Substitutions in a minibinder against an ArsR family transcriptional regulator

The target was an ArsR family transcriptional regulator from Ignavigranum ruoffiae.

Target sequence: MQVVDLLKVLADDTRLRVLMLLRDQPLCVSQIQKILDLPQSTLSKHLAKLREAQLVKPQKDGKFVKYHLVHHYLVNVLLYDIYYEGKEEIFDQDRAAIVDFEDMLTACQECLAHEKTSSH

Starting binder sequence: MMEELNELEAELEALEKESDEPELVRQMIEMVRAGKEIYRELEAKKAAGEEGEDAERDKRLAKYILHGLRAIRRLRDEIEAKAAQ

Folding the sequences together gives this model.
Amino acid sequence: MQVVDLLKVLADDTRLRVLMLLRDQPLCVSQIQKILDLPQSTLSKHLAKLREAQLVKPQKDGKFVKYHLVHHYLVNVLLYDIYYEGKEEIFDQDRAAIVDFEDMLTACQECLAHEKTSSH
Amino acid sequence: MMEELNELEAELEALEKESDEPELVRQMIEMVRAGKEIYRELEAKKAAGEEGEDAERDKRLAKYILHGLRAIRRLRDEIEAKAAQ
Repeated sequence: MQVVDLLKVLADDTRLRVLMLLRDQPLCVSQIQKILDLPQSTLSKHLAKLREAQLVKPQKDGKFVKYHLVHHYLVNVLLYDIYYEGKEEIFDQDRAAIVDFEDMLTACQECLAHEKTSSH
Repeated sequence: MMEELNELEAELEALEKESDEPELVRQMIEMVRAGKEIYRELEAKKAAGEEGEDAERDKRLAKYILHGLRAIRRLRDEIEAKAAQ
């Protein structure tokens, strides 16, 4: 993926909020969905674009699948500058909301690591 | 904006030749060049009278080019300061 395409993936309010959350800690899809207050189909579309750009990856964390930020030094520097110089309140509100949804993992079947057996 | 990106690109190209971190500086150059390409696309769209299409996305792209410019300048200063130690 070219750097131009990477910058265009970053140029979306929803995708930036996902990335700012994942800068802080890995989260499962249901947690991200609740914090951002998004329809599942909308969030899935954004996560697919972030995965394709190799900015995030799903990874097993025990029996749950959580999204992790893929570390890219210059992307991280850009995100830092957007956060601290942009001073958008929504990013801090999103981070503060994480605590409200920490307990949902134990009841969330959507976050369980399900892999259907596929034929070869 | 284009003048600032051109000047920064030239400064980074010179820095790459003398830096202890040439791979990082090369990545910084790639980001500046990407910013230049995006800026040309935005200006071409404006000149063609297509500003209403994806206007919010275009505003965010322009804003992020500015953030990128500042972030890259800060990294340049850090590399130069580290080399002076």

All structures and effects described here were predicted by computer, with outcomes judged at the binding interface, and none was measured.

1. Changing K to M at position 63, in the binder's helix 3, was predicted to stabilize the complex greatly. K63 had formed a salt bridge with target E88, whereas M63 only grazed that residue. Losing an ion pair does not explain a gain, although exposed salt bridges are often worth little because water competes for both charges. This variant became the running best.

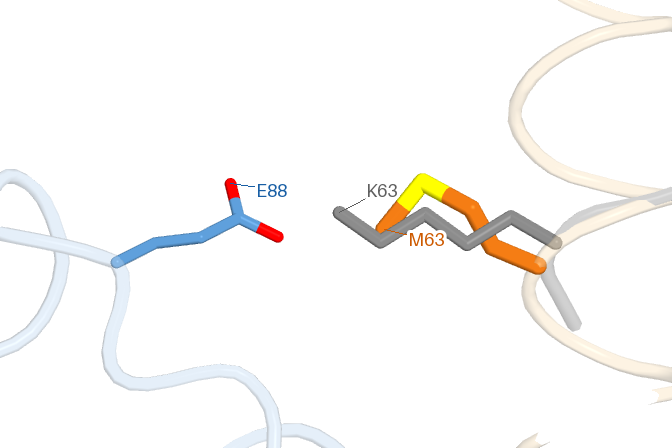
K to M at binder position 63 beside target E88, with the old side chain gray, the new one orange and the target's residues blue. These views use one predicted model apiece and draw its polar contacts as dashes; a bond that most other predictions lack is treated as absent in the text.

2. With L to Q at position 61 and H to F at position 67, both in helix 3, predicted affinity was much lower. L61 had rested against target L7, K8 and A11, but the polar Q61 kept only A11. F67 lay against target I82, E85 and G86 and could not make the histidine's hydrogen bond to D81. Either loss could have been responsible, and neither substitution was kept.

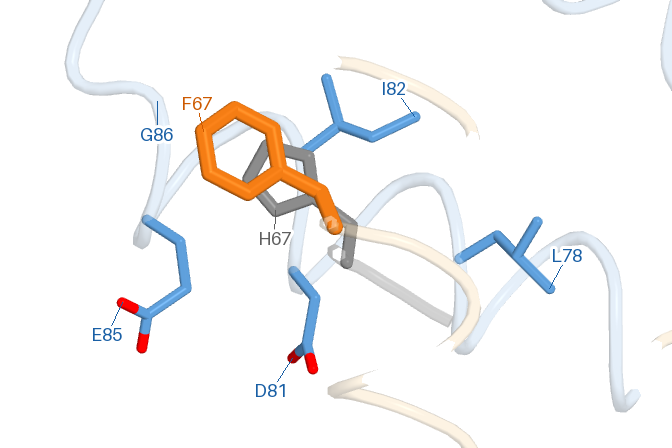
H to F at binder position 67, with target L78, D81, I82, E85 and G86.

3. The substitution E to D at position 56, in helix 3, left predicted affinity essentially unchanged. E56 had sat near the like charges of target D12 and D13, touching the latter, while the shorter D56 made no lasting contact. Any relief from repulsion was apparently small or offset by the lost contact. The running best retained E56.

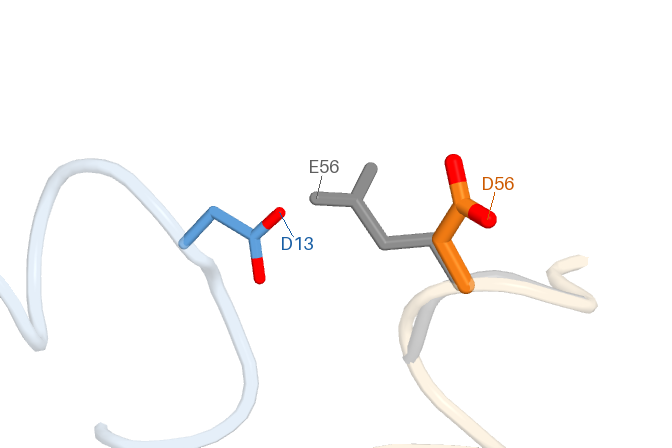
E to D at binder position 56, with target D13.

4. A variant combining A to I at position 34, in helix 2, with Y to L at position 64, in helix 3, was predicted to bind worse. I34 met target V3 and V4 as alanine had. L64 still touched target L10, A11 and I82 and added L7, but lacked the tyrosine's hydrogen bond to the L10 backbone. That missing bond or crowding at position 34 may have been the cost. The variant was dropped.

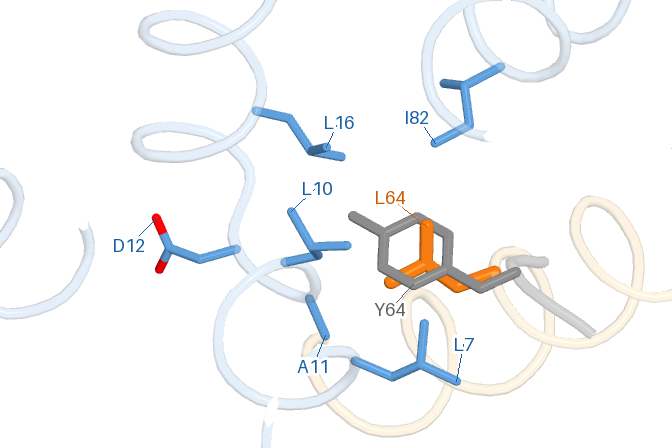
Y to L at binder position 64, with target L7, L10, A11, D12, L16 and I82.

5. Together, E to L at position 41, in helix 2, and R to Y at position 57, in helix 3, were expected to give a much weaker binder. E41 had formed a salt bridge with target K8, and L41 had no stable partner. Y57 kept the contact with target A11 and replaced the arginine's like-charge approach to K8 with a hydrogen bond to its backbone. The lost salt bridge was a plausible cause, but the bulky ring could also have contributed. Both were discarded.

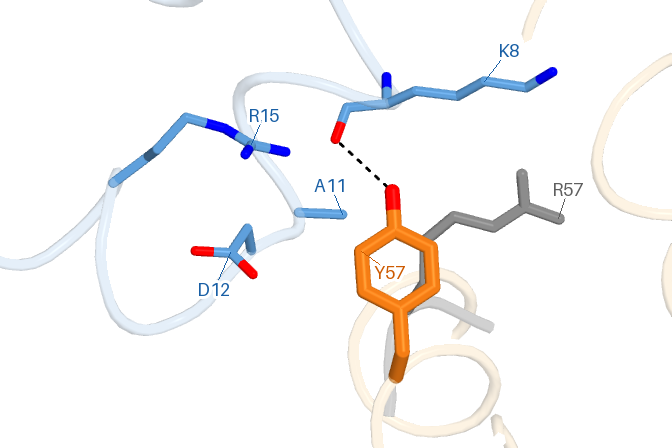
R to Y at binder position 57, with target K8, A11, D12 and R15.

6. On its own, A to S at position 34 was predicted to destabilize the complex severely. Serine preserved the contacts with target V3 and V4 and even added a hydrogen bond to the V4 backbone. A hydroxyl probably suited this nonpolar patch poorly, since burying it means giving up water, and serine also favors a helix less than alanine does. A34 stayed.

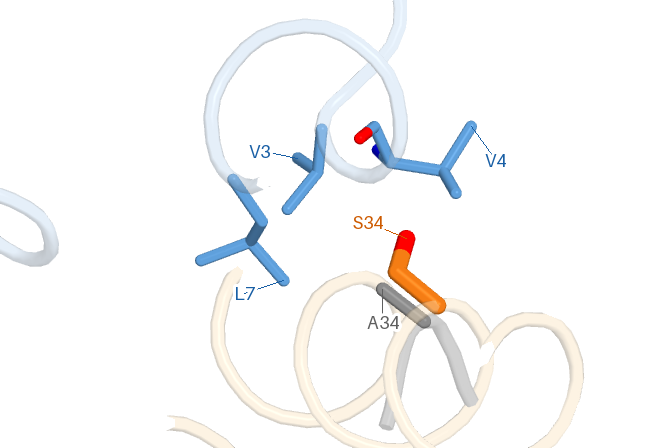
A to S at binder position 34, with target V3, V4 and L7.

7. Predicted affinity was far lower after E to K at position 37, in helix 2, and L to I at position 61. E37 had leaned on target V4, a contact K37 did not hold. I61 reached only target A11, losing L7 and K8. Isoleucine branches closer to the backbone than leucine and may have fitted this surface less well, though the charge reversal prevented a clean attribution. The running best was unchanged.

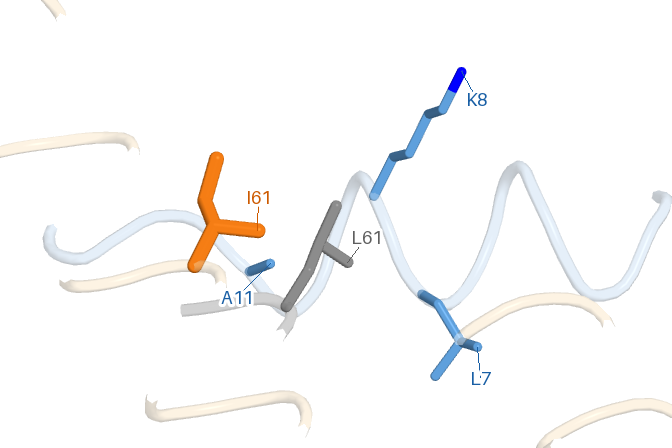
L to I at binder position 61, with target L7, K8 and A11.

8. Pairing E to V at position 18, in helix 1, with M to K at position 63 gave a variant predicted to bind much worse. Neither residue at position 18 engaged the target. K63 restored the salt bridge to target E88, so the result agreed with variant 1 in disfavoring lysine despite that pairing. Valine might also have unsettled helix 1. Neither substitution was carried forward.

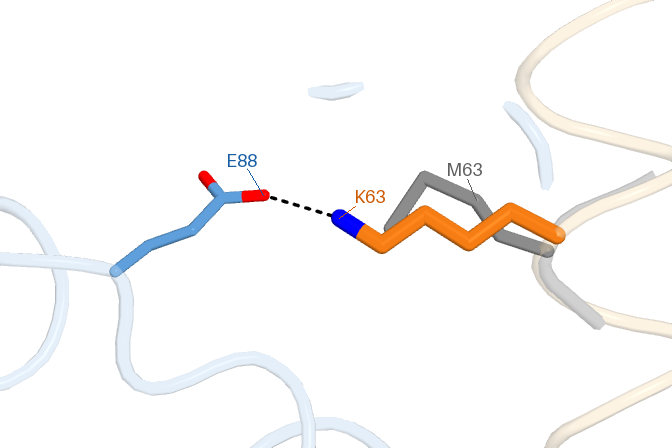
M to K at binder position 63, with target E88.

9. The variant with M to L at position 28, in helix 2, and M to Q at position 63 was expected to be a stronger binder. M28 had lain against target L74, whereas L28 just brushed Y73 and L74, and Q63 lost the faint contact with E88. Elsewhere, binder Q27 gained contact with target Y73, binder E30 with V3, and binder M31 with L78. Helix 2 may therefore have seated better, although neither substitution could be credited alone. Both entered the running best.

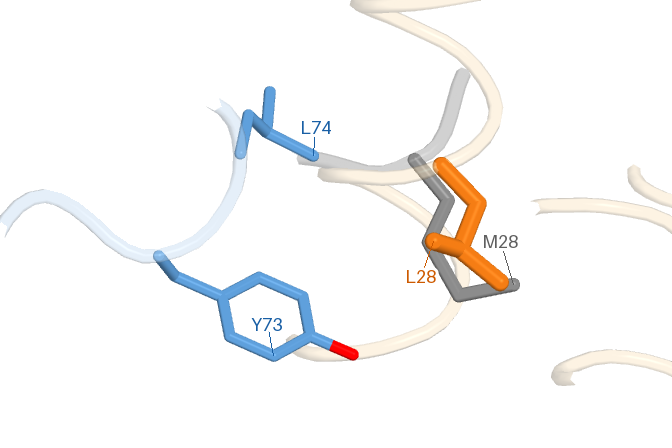
M to L at binder position 28, with target Y73 and L74.

10. Introducing E to K at position 30, in helix 2, and L to M at position 61 was predicted to destabilize the complex greatly. E30 had touched target V3, and L61 had covered L7, K8 and A11. The variant could not be placed reliably on the target, so its contacts offered no way to separate the charge reversal from the more flexible methionine. It was set aside.

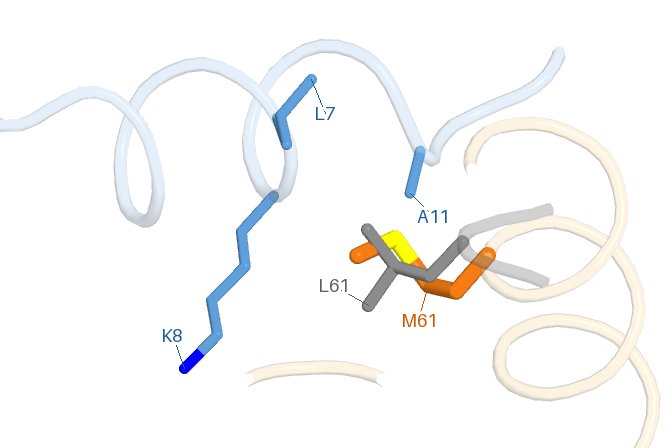
L to M at binder position 61, with target L7, K8 and A11.

11. With E to A at position 37, the binder was predicted to bind about as well as the running best. The glutamate's contact with target V4 dwindled to a light touch with alanine. This suggested that neither the long side chain nor its negative charge contributed much here. The substitution was not adopted.

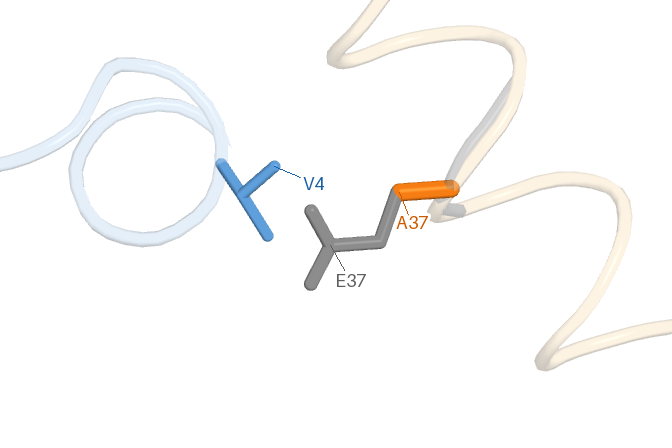
E to A at binder position 37, with target V4.

12. Two substitutions in helix 2, Q to E at position 27 and G to A at position 35, lowered predicted affinity. Q27 had contacted target Y73 and L74, but E27 kept only L74, and binder M31 lost target L78. Position 35 made no persistent contact in either form. A charge beside this hydrophobic patch may have been unfavorable, or the added methyl may have shifted the helix. Q27 and G35 were retained.

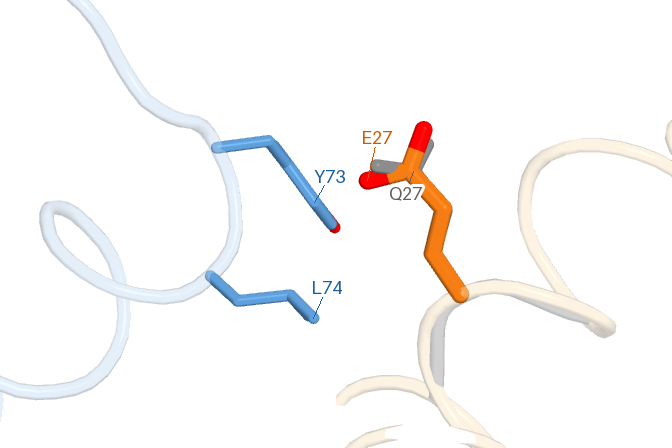
Q to E at binder position 27, with target Y73 and L74.

13. A much weaker binder was expected from R to M at position 60 with L to Y at position 61, both in helix 3. R60 had formed salt bridges with target D13 and E88 and touched A11 and L16. The neutral M60 lay against A11, D12 and D13 without pairing any charge. Y61 kept target K8 and A11 but lost L7. Both electrostatic and hydrophobic losses could have mattered, and the variant was not kept.

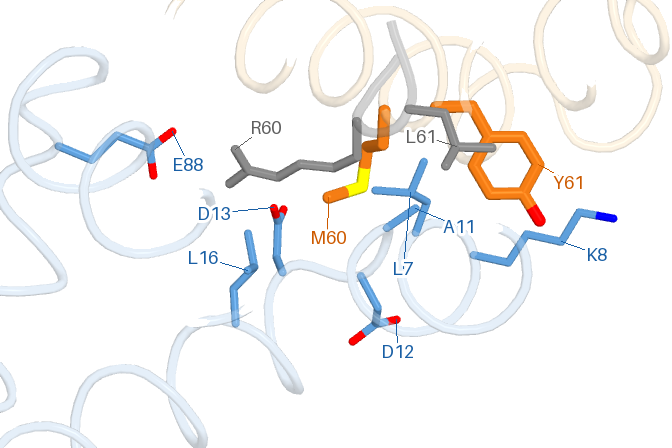
R to M at binder position 60 and L to Y at 61, with target L7, K8, A11, D12, D13, L16 and E88.

14. The single substitution A to M at position 34 was predicted to make binding far worse. Alanine had fitted against target V3 and V4, but with methionine no dependable arrangement of the complex emerged. Taken with the serine and isoleucine variants, this suggested a tight site needing a side chain both small and nonpolar. A34 remained in the running best.

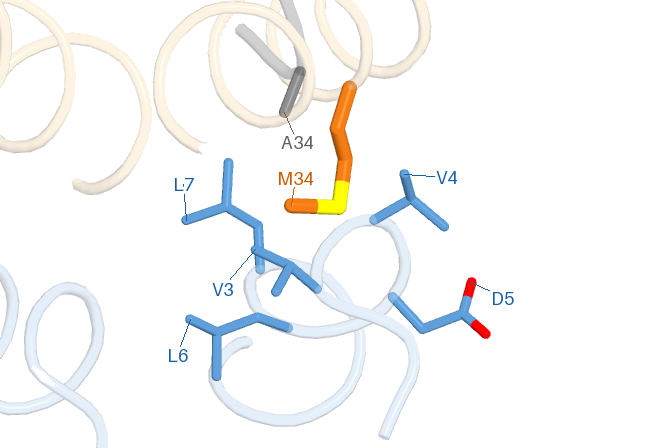
A to M at binder position 34, with target V3, V4, D5, L6 and L7.

15. When M to Q at position 31, in helix 2, was combined with R to I at position 70, in helix 3, predicted affinity fell sharply. M31 had spanned target L7, L74 and L78, while R70 had formed a salt bridge with D81 and touched E85. The variant's placement was too uncertain to assign contacts. A polar amide among leucines and a hydrocarbon among acids were both likely mismatches, and neither was retained.

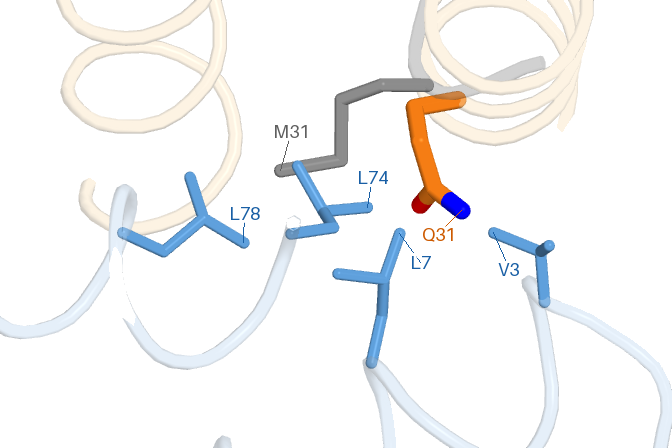
M to Q at binder position 31, with target V3, L7, L74 and L78.

16. Made alone, L to I at position 61 was predicted to destabilize the complex severely. The leucine had met target L7, K8 and A11, whereas the isoleucine variant had no trustworthy bound position. Because these residues are equal in size and similarly hydrophobic, shape or helix preference probably mattered. This substitution might have sufficed to explain variant 7. L61 was kept.

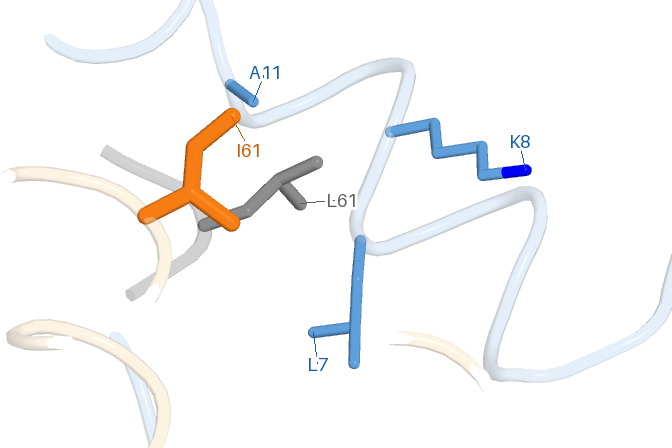
L to I at binder position 61, with the variant laid onto the earlier design's pose beside target L7, K8 and A11.

17. Substituting A to K at position 71, in helix 3, was expected to produce a far weaker binder. A71 had sat against target D81, but lysine formed no salt bridge with that acid and touched V77 instead. Binder L24 and Q27 lost target Y73, and Q27 also lost L74. The long, charged side chain seemed to disturb the neighboring packing, and it was not carried forward.

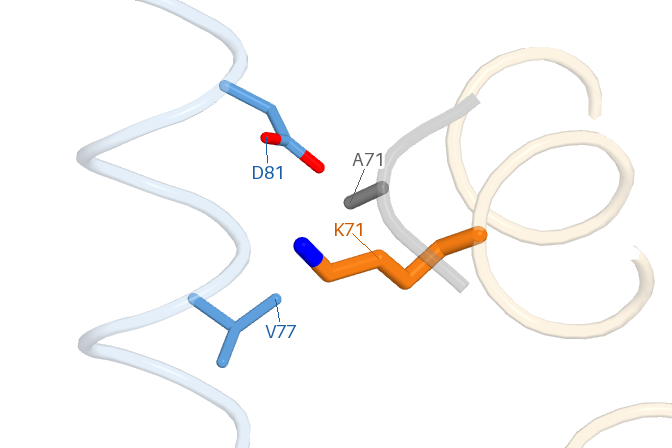
A to K at binder position 71, with target V77 and D81.

18. Predicted affinity hardly moved with L to I at position 75, in helix 3. Both side chains rested on target V77. Unlike position 61, this site apparently accepted either branching pattern, perhaps because it lay toward the edge of the interface. The running best kept L75.

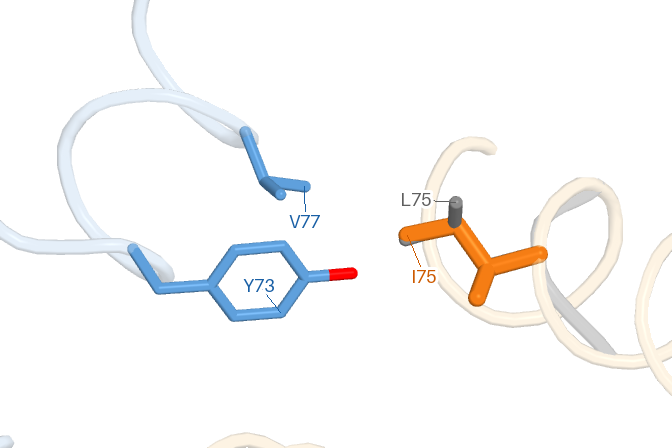
L to I at binder position 75, with target Y73 and V77.

19. The combination of R to Y at position 57 and A to K at position 71 was predicted to bind much worse. R57 had touched target A11, and Y57 added K8, D12 and a hydrogen bond to the K8 backbone. K71 again traded target D81 for V77, while binder H67 lost its hydrogen bond to D81. Lysine alone had been very costly, so the tyrosine's own effect remained unresolved. Both were dropped.

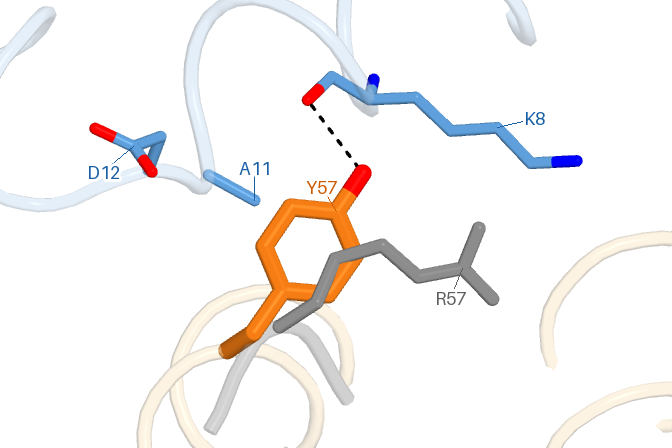
R to Y at binder position 57, with target K8, A11 and D12.

The best design overall was variant 9, which differed from the start by M to L at position 28 and K to Q at position 63. Its interface was modelled with confidence, and it was expected to be a much stronger binder than the starting design.

Final binder sequence: MMEELNELEAELEALEKESDEPELVRQLIEMVRAGKEIYRELEAKKAAGEEGEDAERDKRLAQYILHGLRAIRRLRDEIEAKAAQ

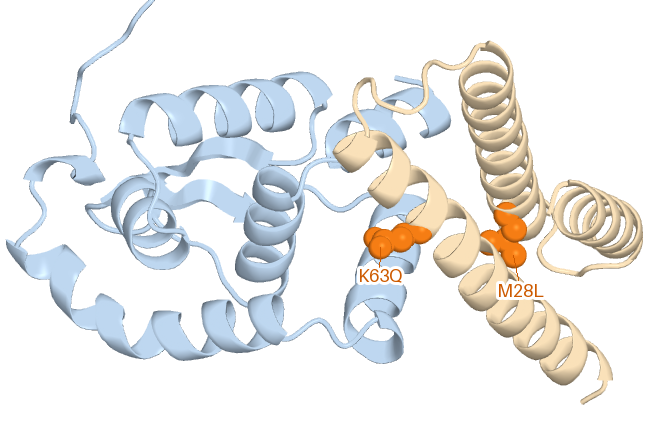
The whole final complex, with the target pale blue, the binder pale orange and the side chains that differ from the start as orange spheres.

For this target, the predictions favored a closely fitted hydrophobic core supplied by binder helices 2 and 3. The clearest preferences were for small, nonpolar alanine at position 34 against target V3 and V4, leucine at 61 against L7, K8 and A11, and alanine over lysine at 71 beside D81. Binder M31 among the target's leucines and Y64, hydrogen bonded to the target L10 backbone, also appeared to carry the core, though they were changed only in paired substitutions.

With the same caveat, the predictions favored complementary polar groups around that core: binder E41 facing target K8, R60 facing D13 and E88, and H67 and R70 facing D81. Neutral Q27 appeared to suit target Y73 and L74. An uncharged residue was preferred to lysine at binder position 63, with Q63 and L28 the best pairing tried, while positions 37, 56 and 75 tolerated the modest substitutions made singly. The changes to avoid were bulk or polarity at 34, replacement of leucine at 61 even by its isomer, and lysine at 63 or 71, however inviting a nearby acid looked.